# Mutating a nanobody against a DUF6922 protein

The target is a DUF6922 domain-containing protein from delta proteobacterium NaphS2, possibly just one domain of it.

Target sequence: MSKRVDVKSIFEPALFWDAQDIDPKRHSQYIIARVLDYGDEKDLRRLREMYSDSHLLEVVQNRRGLLPMTRRFWTLYFGVSSKESR

Starting nanobody: EVQLQESGGGLVQAGGSLRLSCAASGSNFRFYGAGWYRQAPGKQREVVAVILHNGLTAYVDSVKGRFTISRDNAKNTVYLQMNSLKPEDTAVYYCNVLLEGDGYTEEWGKGTLVTVSS

Structure prediction before any mutation:
């Protein structure tokens, strides 16, 4: 029996306007992306308690559909170098 | 249509200070985030500082402790306070903003030259 976690009780509920029954394990990339794009400082603290920085960075670097500034900001914030790959 | 007006560049001696401003004009938008970028002759444009809607800031390592990005939402203006300037800070500085209205719109300024003499 899986323990049900109410994501909308952890984060600002308005972040997830288009979804129900959000599973932190299965929908981690969705949750991470929404908090990185739209979350406040409190949401970010809670996000970092749930997911490793390396998991957050993977989403930052690979997920399509992030707002234009999100990838730039979080790459700089976490202090990683941009790759010069083609 | 949104227009950006950069100001505050110029010539300054090493150790000096400058304050760059970038004002966004227009209507039907809110300020989501802004950044300053710079490009020195013969080099790639690099991010200098970014500020998001939630107040979080990030800086390239070479300016940490010397530069401060801030904003005034009532004036739709973002600032870059540059202290303890060094000759290697010489560059054209560009403002970049992300505005929220009927969607998200990214705009770039035309740049303002900062020259730091030794």
């Amino acid at each position: 029996m899986s323990k049900r976690v109410d994501v909308k009780s952890i984060f600002e509920p308005a972040l997830f306007w288009d979804a129900q029954d959000i599973d932190p394990k299965r929908h981690s990339q969705y949750i991470i992306a929404r908090v990185l794009d739209y979350g406040d400082e409190k949401d970010l603290r809670r996000l970092r308690e749930m997911y490793s920085d390396s998991h957050l960075l993977e989403v930052v670097q690979n997920r399509r559909g992030l707002l234009p500034m999100t990838r730039r900001f979080w790459t700089l914030y976490f202090g990683v170098s941009s790759k010069e790959s083609r | 249509e949104v227009q950006l007006q950069e100001s505050g560049g110029g010539l300054v001696q090493a150790g000096g200070s400058l304050r760059l401003s970038c004002a966004a004009s227009g209507s039907n938008f809110r300020f989501y985030g802004a950044g300053w970028y710079r490009q020195a002759p013969g080099k790639q444009r690099e991010v200098v500082a970014v500020i998001l809607h939630n107040g979080l800031t990030a800086y390239v390592d070479s300016v940490k402790g010397r530069f401060t990005i801030s904003r005034d939402n009532a004036k739709n203006t973002v600032y870059l306070q540059m202290n303890s300037l060094k000759p290697e800070d010489t560059a054209v500085y560009y403002c970049n903003v992300l505005l929220e209205g009927d969607g998200y719109t990214e705009e770039w300024g035309k740049g303002t030259l900062v020259t730091v003499s030794s």

The site on the target spans helical residues D37, Y38, E41, L44, R45, P68, M69, R72, F73, W74, L76 and Y77, plus loop residues G39, D40 and L67. Numbering runs sequentially along each chain, and mutations are always in the nanobody. Every structure and binding effect here is computed, not measured in a lab.

## A to M at position 34, N to R at position 54

The binder bearing these mutations is predicted to perform like the starting design. In CDR1, either side chain at 34 only grazes target M69. In CDR2, R54 moves a backbone hydrogen bond from target G39 to Y38 and lies against G39 and D40. Binder Y32 gains a hydrogen bond to target T70, while binder N96 loses one to R72. We keep the starting design.

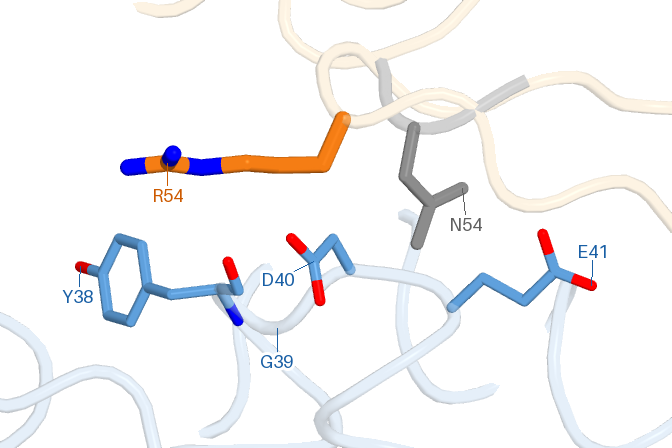
N to R at position 54, with the old side chain gray, the new one orange, and target Y38, G39, D40 and E41 blue. These views use one predicted model apiece and draw its polar contacts as dashes; the text counts only contacts that most of the models share.

## N to I at position 96, E to Q at position 106

Benchmarked against the starting design, this mutant ranks lower for predicted binding. Both CDR3 residues originally engage target R72, N96 through a hydrogen bond and E106 through a salt bridge. The mutant has no reliable pose, but stripping polar and charged partners from that arginine is a plausible cause.

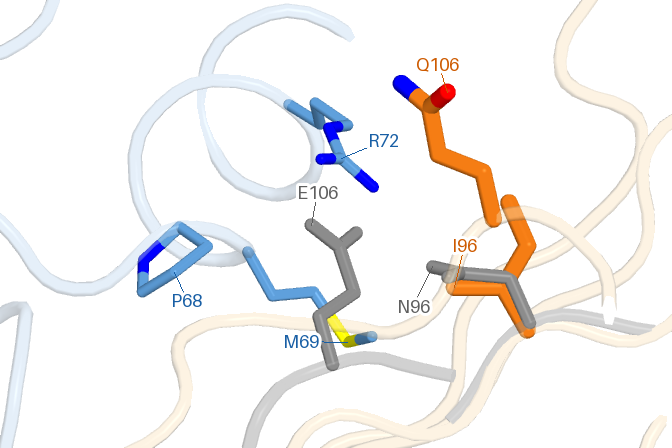
N to I at 96 and E to Q at 106, overlaid on the earlier pose beside target P68, M69 and R72.

## V to L at position 50, N to S at position 54

Honestly, this mutant looks like an improvement in the model. In CDR2, V50 touches target M69 and F73, whereas the longer L50 reaches R72, F73 and L76. S54 gives up the backbone hydrogen bond to target G39 and rests against D40. Leucine may fill the greasy patch better, though either mutation could be responsible. Both carry forward.

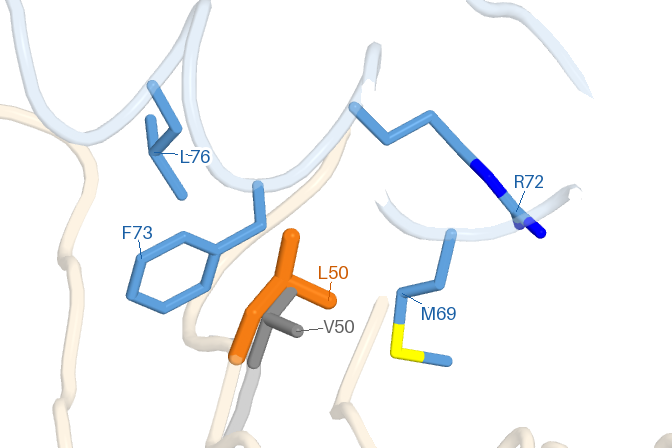
V to L at position 50, with target M69, R72, F73 and L76.

## S to D at position 54, N to K at position 96

This pair is a predicted loss for binding. D54 adds a hydrogen bond to the backbone of target E41, but puts an acid beside acidic D40. K96 replaces the hydrogen bond to target R72 with a nearby positive charge. Repulsion at either spot could explain the drop.

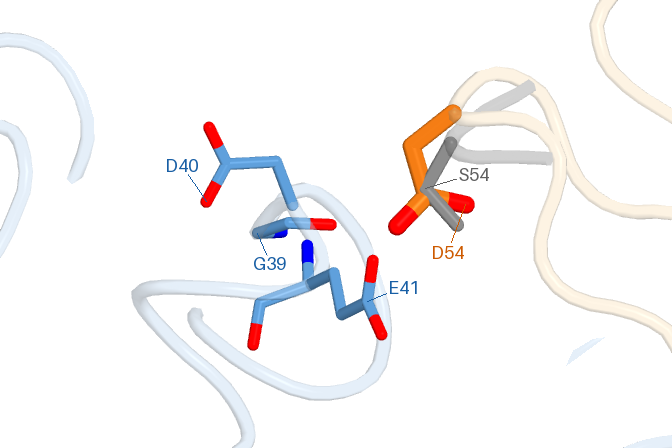
S to D at position 54, with target G39, D40 and E41.

## L to F at position 56

With phenylalanine installed, the nanobody is expected to be an equivalent binder. In CDR2, L56 sits against target E41, F73 and W74, and the ring extends that reach to D40 and L44. Binder Y32 also hydrogen-bonds to target T70. The extra contact brings no clear benefit, so leucine stays.

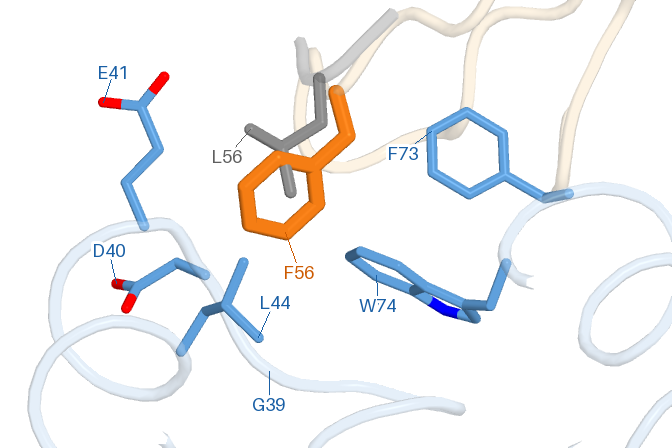
L to F at position 56, with target G39, D40, E41, L44, F73 and W74.

## A to L at position 58, Y to L at position 104

The binder bearing these leucines is predicted to fall far short of the best design so far. Beforehand, A58 in CDR2 nestles against target F73, L76 and Y77, and Y104 in CDR3 leans on L67. Crowding at 58 is conceivable, but the mutant's pose is too uncertain to tell.

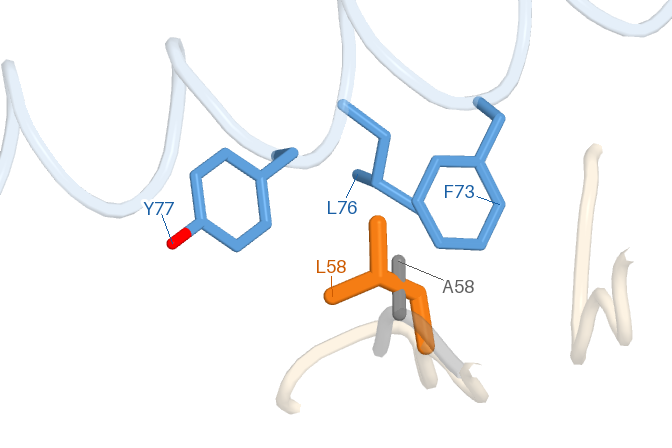
A to L at position 58, with target F73, L76 and Y77.

## L to I at position 52, Y to I at position 104

Compared with the best design so far, this mutant ranks about equally for predicted binding. In CDR2, I52 keeps leucine's contacts with target M69, F73 and W74. I104 only brushes target L67, suggesting that the tyrosine's contact there is not essential. Neither mutation is kept.

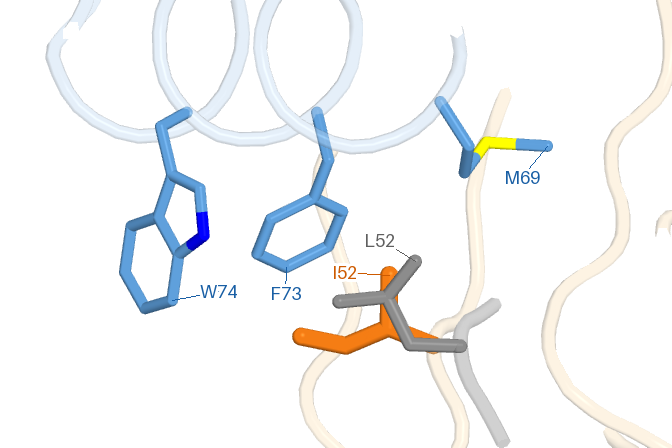
L to I at position 52, with target M69, F73 and W74.

## L to V at position 52

This mutant looks like a wash in the model. The shorter valine lets go of target M69 and W74 but holds F73. Position 52 seems to accept several branched hydrophobic residues, and leucine remains.

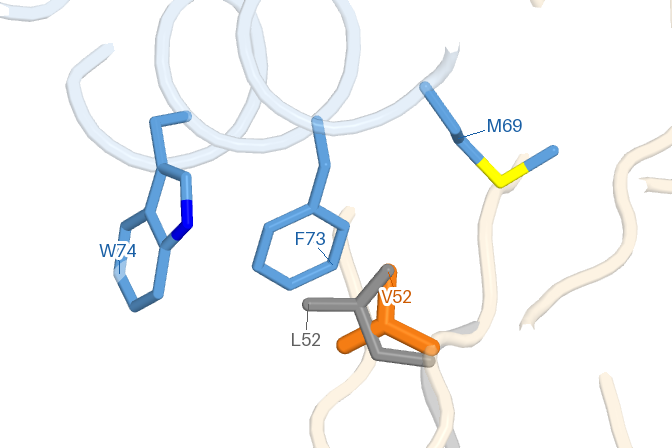
L to V at position 52, with target M69, F73 and W74.

## N to W at position 96, Y to L at position 104

Together these are a computed loss for binding. W96 trades the hydrogen bond to target R72 for contact with M69, and L104 leaves L67, just skimming P68. Binder L52, H53 and L98 lose touch with target W74, Y38 and P68, respectively. The bulky tryptophan may be shifting the interface, though it is not tested alone.

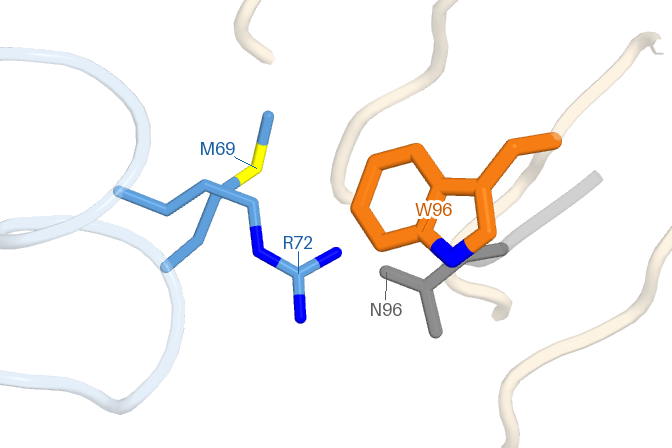
N to W at position 96, with target M69 and R72.

## Y to K at position 32, S to L at position 54

With both installed, the nanobody is expected to be an inferior binder. In CDR1, Y32 hydrogen-bonds to the backbone of target D37 and leans on L67, while K32 does neither and merely grazes Y38. L54 still touches target D40, now with a greasy side chain against an acid. Either change could contribute.

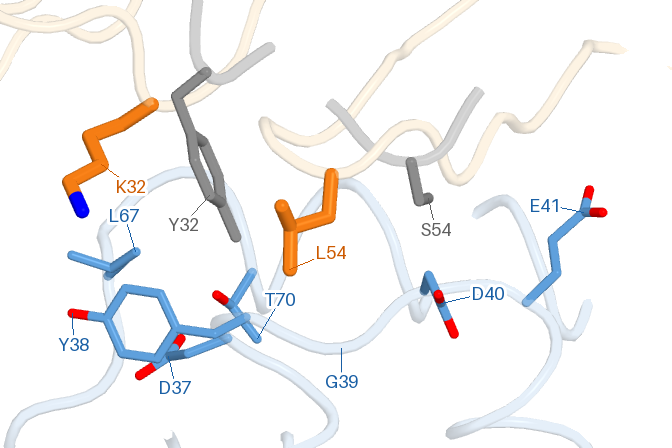
Y to K at 32 and S to L at 54, with target D37, Y38, G39, D40, E41, L67 and T70.

## A to L at position 58, Y to D at position 104

The binder bearing this pair is predicted to underperform the best design so far. L58 meets the same target residues as alanine (F73, L76 and Y77), and D104 shifts from L67 to P68. Binder L50 loses target L76, and binder Y32 loses its bond to D37. Both mutants containing L58 fare worse, hinting at limited room, but both also change 104.

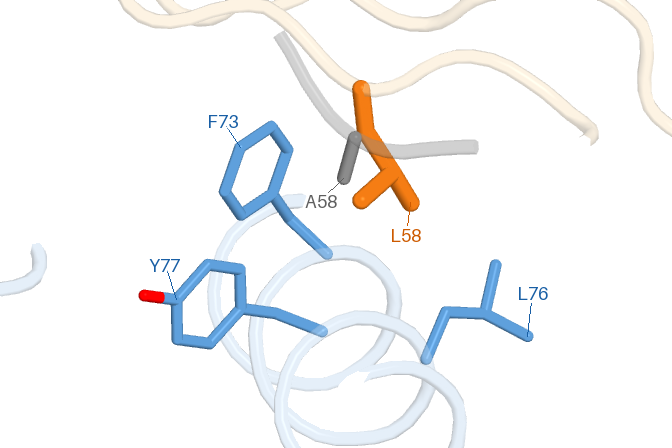
A to L at position 58, with target F73, L76 and Y77.

## L to A at position 98

Set against the best design so far, this mutant ranks higher for predicted binding. In CDR3, L98 touches target P68 and M69, while alanine keeps only M69. Binder L52 loses M69, but binder Y32 picks it up and hydrogen-bonds to target T70, and binder H53 bonds to the backbone of D37. A smaller side chain may let neighboring loops settle closer. A98 carries forward.

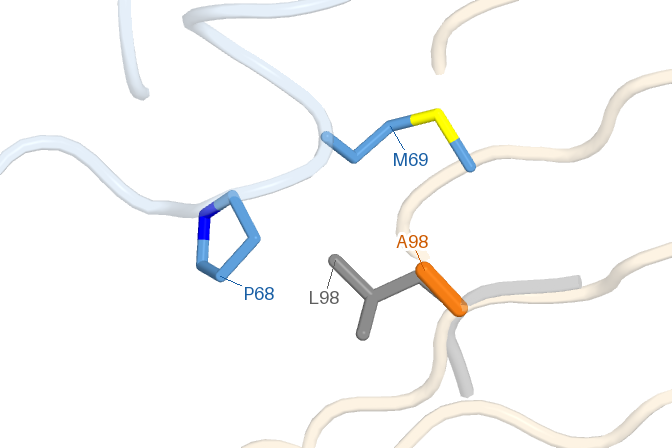
L to A at position 98, with target P68 and M69.

## Y to R at position 32, L to F at position 56

Honestly, the model makes this mutant look like a step forward. R32 keeps tyrosine's contacts with target Y38 and L67 but drops M69 and the hydrogen bonds to D37 and T70. F56 adds target L44 and Y77 to E41, F73 and W74. Binder H53 switches its backbone bond from target D37 to G39.

The ring plausibly suits this aromatic patch, yet it made no clear difference alone in an earlier background, so credit is unresolved. Both mutations carry forward.

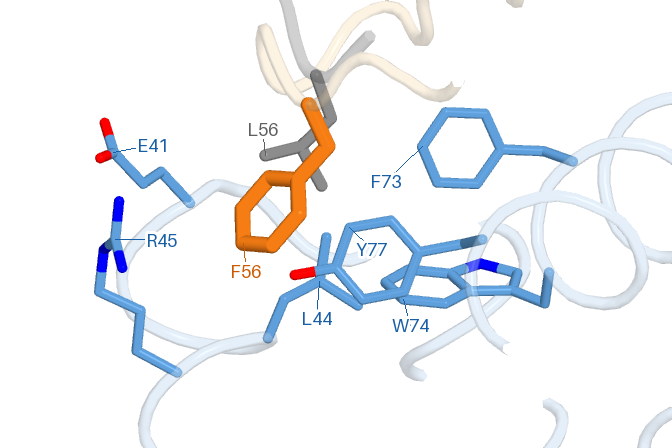
L to F at position 56, with target E41, L44, R45, F73, W74 and Y77.

## S to L at position 54

This mutation is a predicted loss for binding. Leucine touches target D40 as serine does. However, binder H53 loses its bond to target G39, and binder F56 gains D40 but loses Y77. Since asparagine, arginine and serine all seem tolerated, the trouble is probably leucine's greasy, branched shape beside an acidic loop.

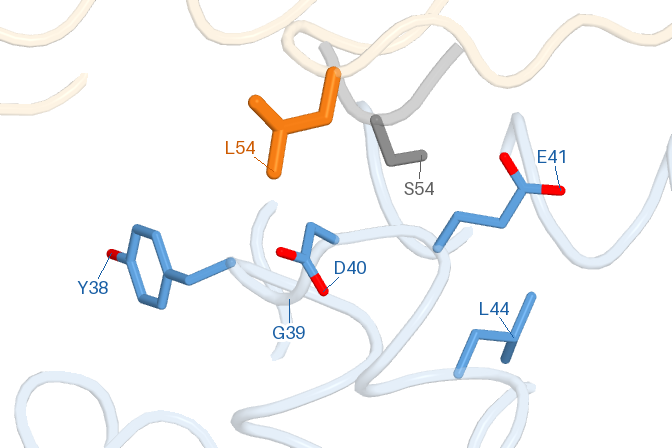
S to L at position 54, with target Y38, G39, D40, E41 and L44.

## G to D at position 33, E to K at position 100

With these installed, the nanobody is expected to bind about as well as the best design so far. In CDR1, D33 meets target M69 more fully than glycine. In CDR3, K100 exchanges a hydrogen bond to target Y38 for one to the D37 backbone and touches L67. Binder R32 loses Y38, so the changes may cancel. Neither is kept.

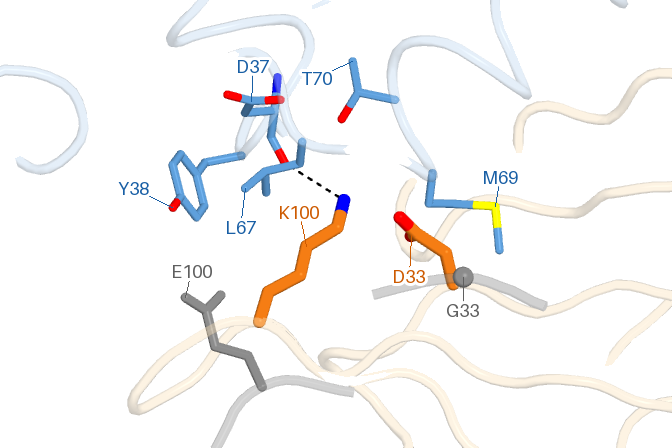
G to D at 33 and E to K at 100, with target D37, Y38, L67, M69 and T70.

## E to K at position 100

The binder bearing only this mutation is predicted to match the best design so far. Lysine gives up the hydrogen bond to target Y38 and hardly reaches it, suggesting that this bond contributes little. E100 stays.

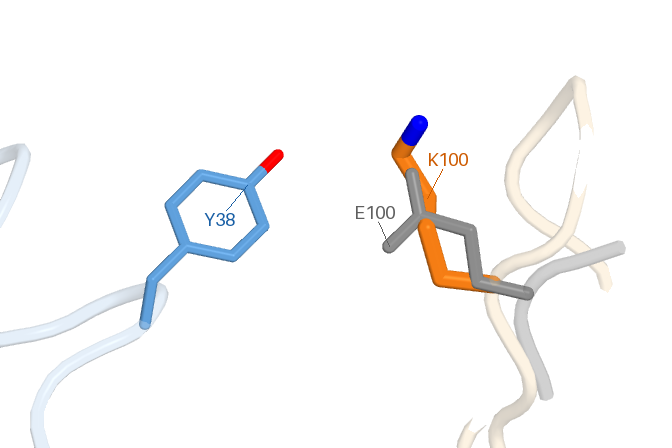
E to K at position 100, with target Y38.

## The final design

The best design overall carries Y to R at 32, V to L at 50, N to S at 54, L to F at 56 and L to A at 98. Its predicted binding is far better than the start's, with moderate confidence in the interface.

Final sequence: EVQLQESGGGLVQAGGSLRLSCAASGSNFRFRGAGWYRQAPGKQREVVALILHSGFTAYVDSVKGRFTISRDNAKNTVYLQMNSLKPEDTAVYYCNVALEGDGYTEEWGKGTLVTVSS

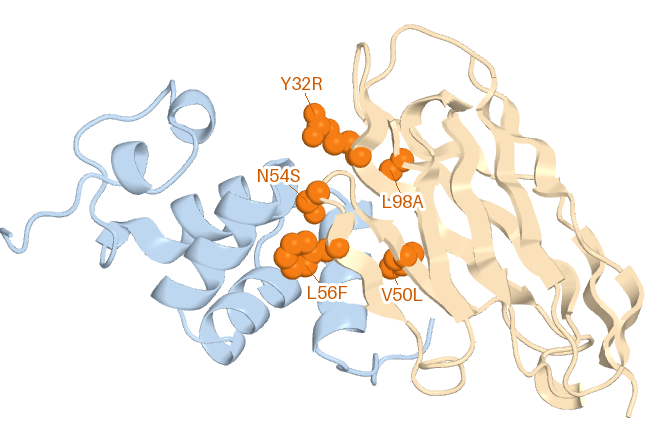
The final complex, with the target pale blue, the binder pale orange and the mutated side chains as orange spheres.

## What this target wants

The predictions favor hydrophobic cover over target F73, W74, L76 and Y77, supplied by binder V47, L50, L52, F56 and A58. Position 52 accepts leucine, isoleucine or valine, while 58 seems safest small. They also favor a small residue at binder 98, beside target M69.

Target R72 appears to want polar partners: binder Y37 and N96 for hydrogen bonds, and E106 for a salt bridge. Every mutant replacing N96 ranks lower, although each carries another mutation too.

Near target Y38, L67 and the acidic loop, the predictions favor tyrosine or arginine at binder 32, alongside H53 and a polar residue such as serine at 54. Avoid leucine at 54, and be wary of bulk at 58 or 96 and of like charges facing target D40 or R72.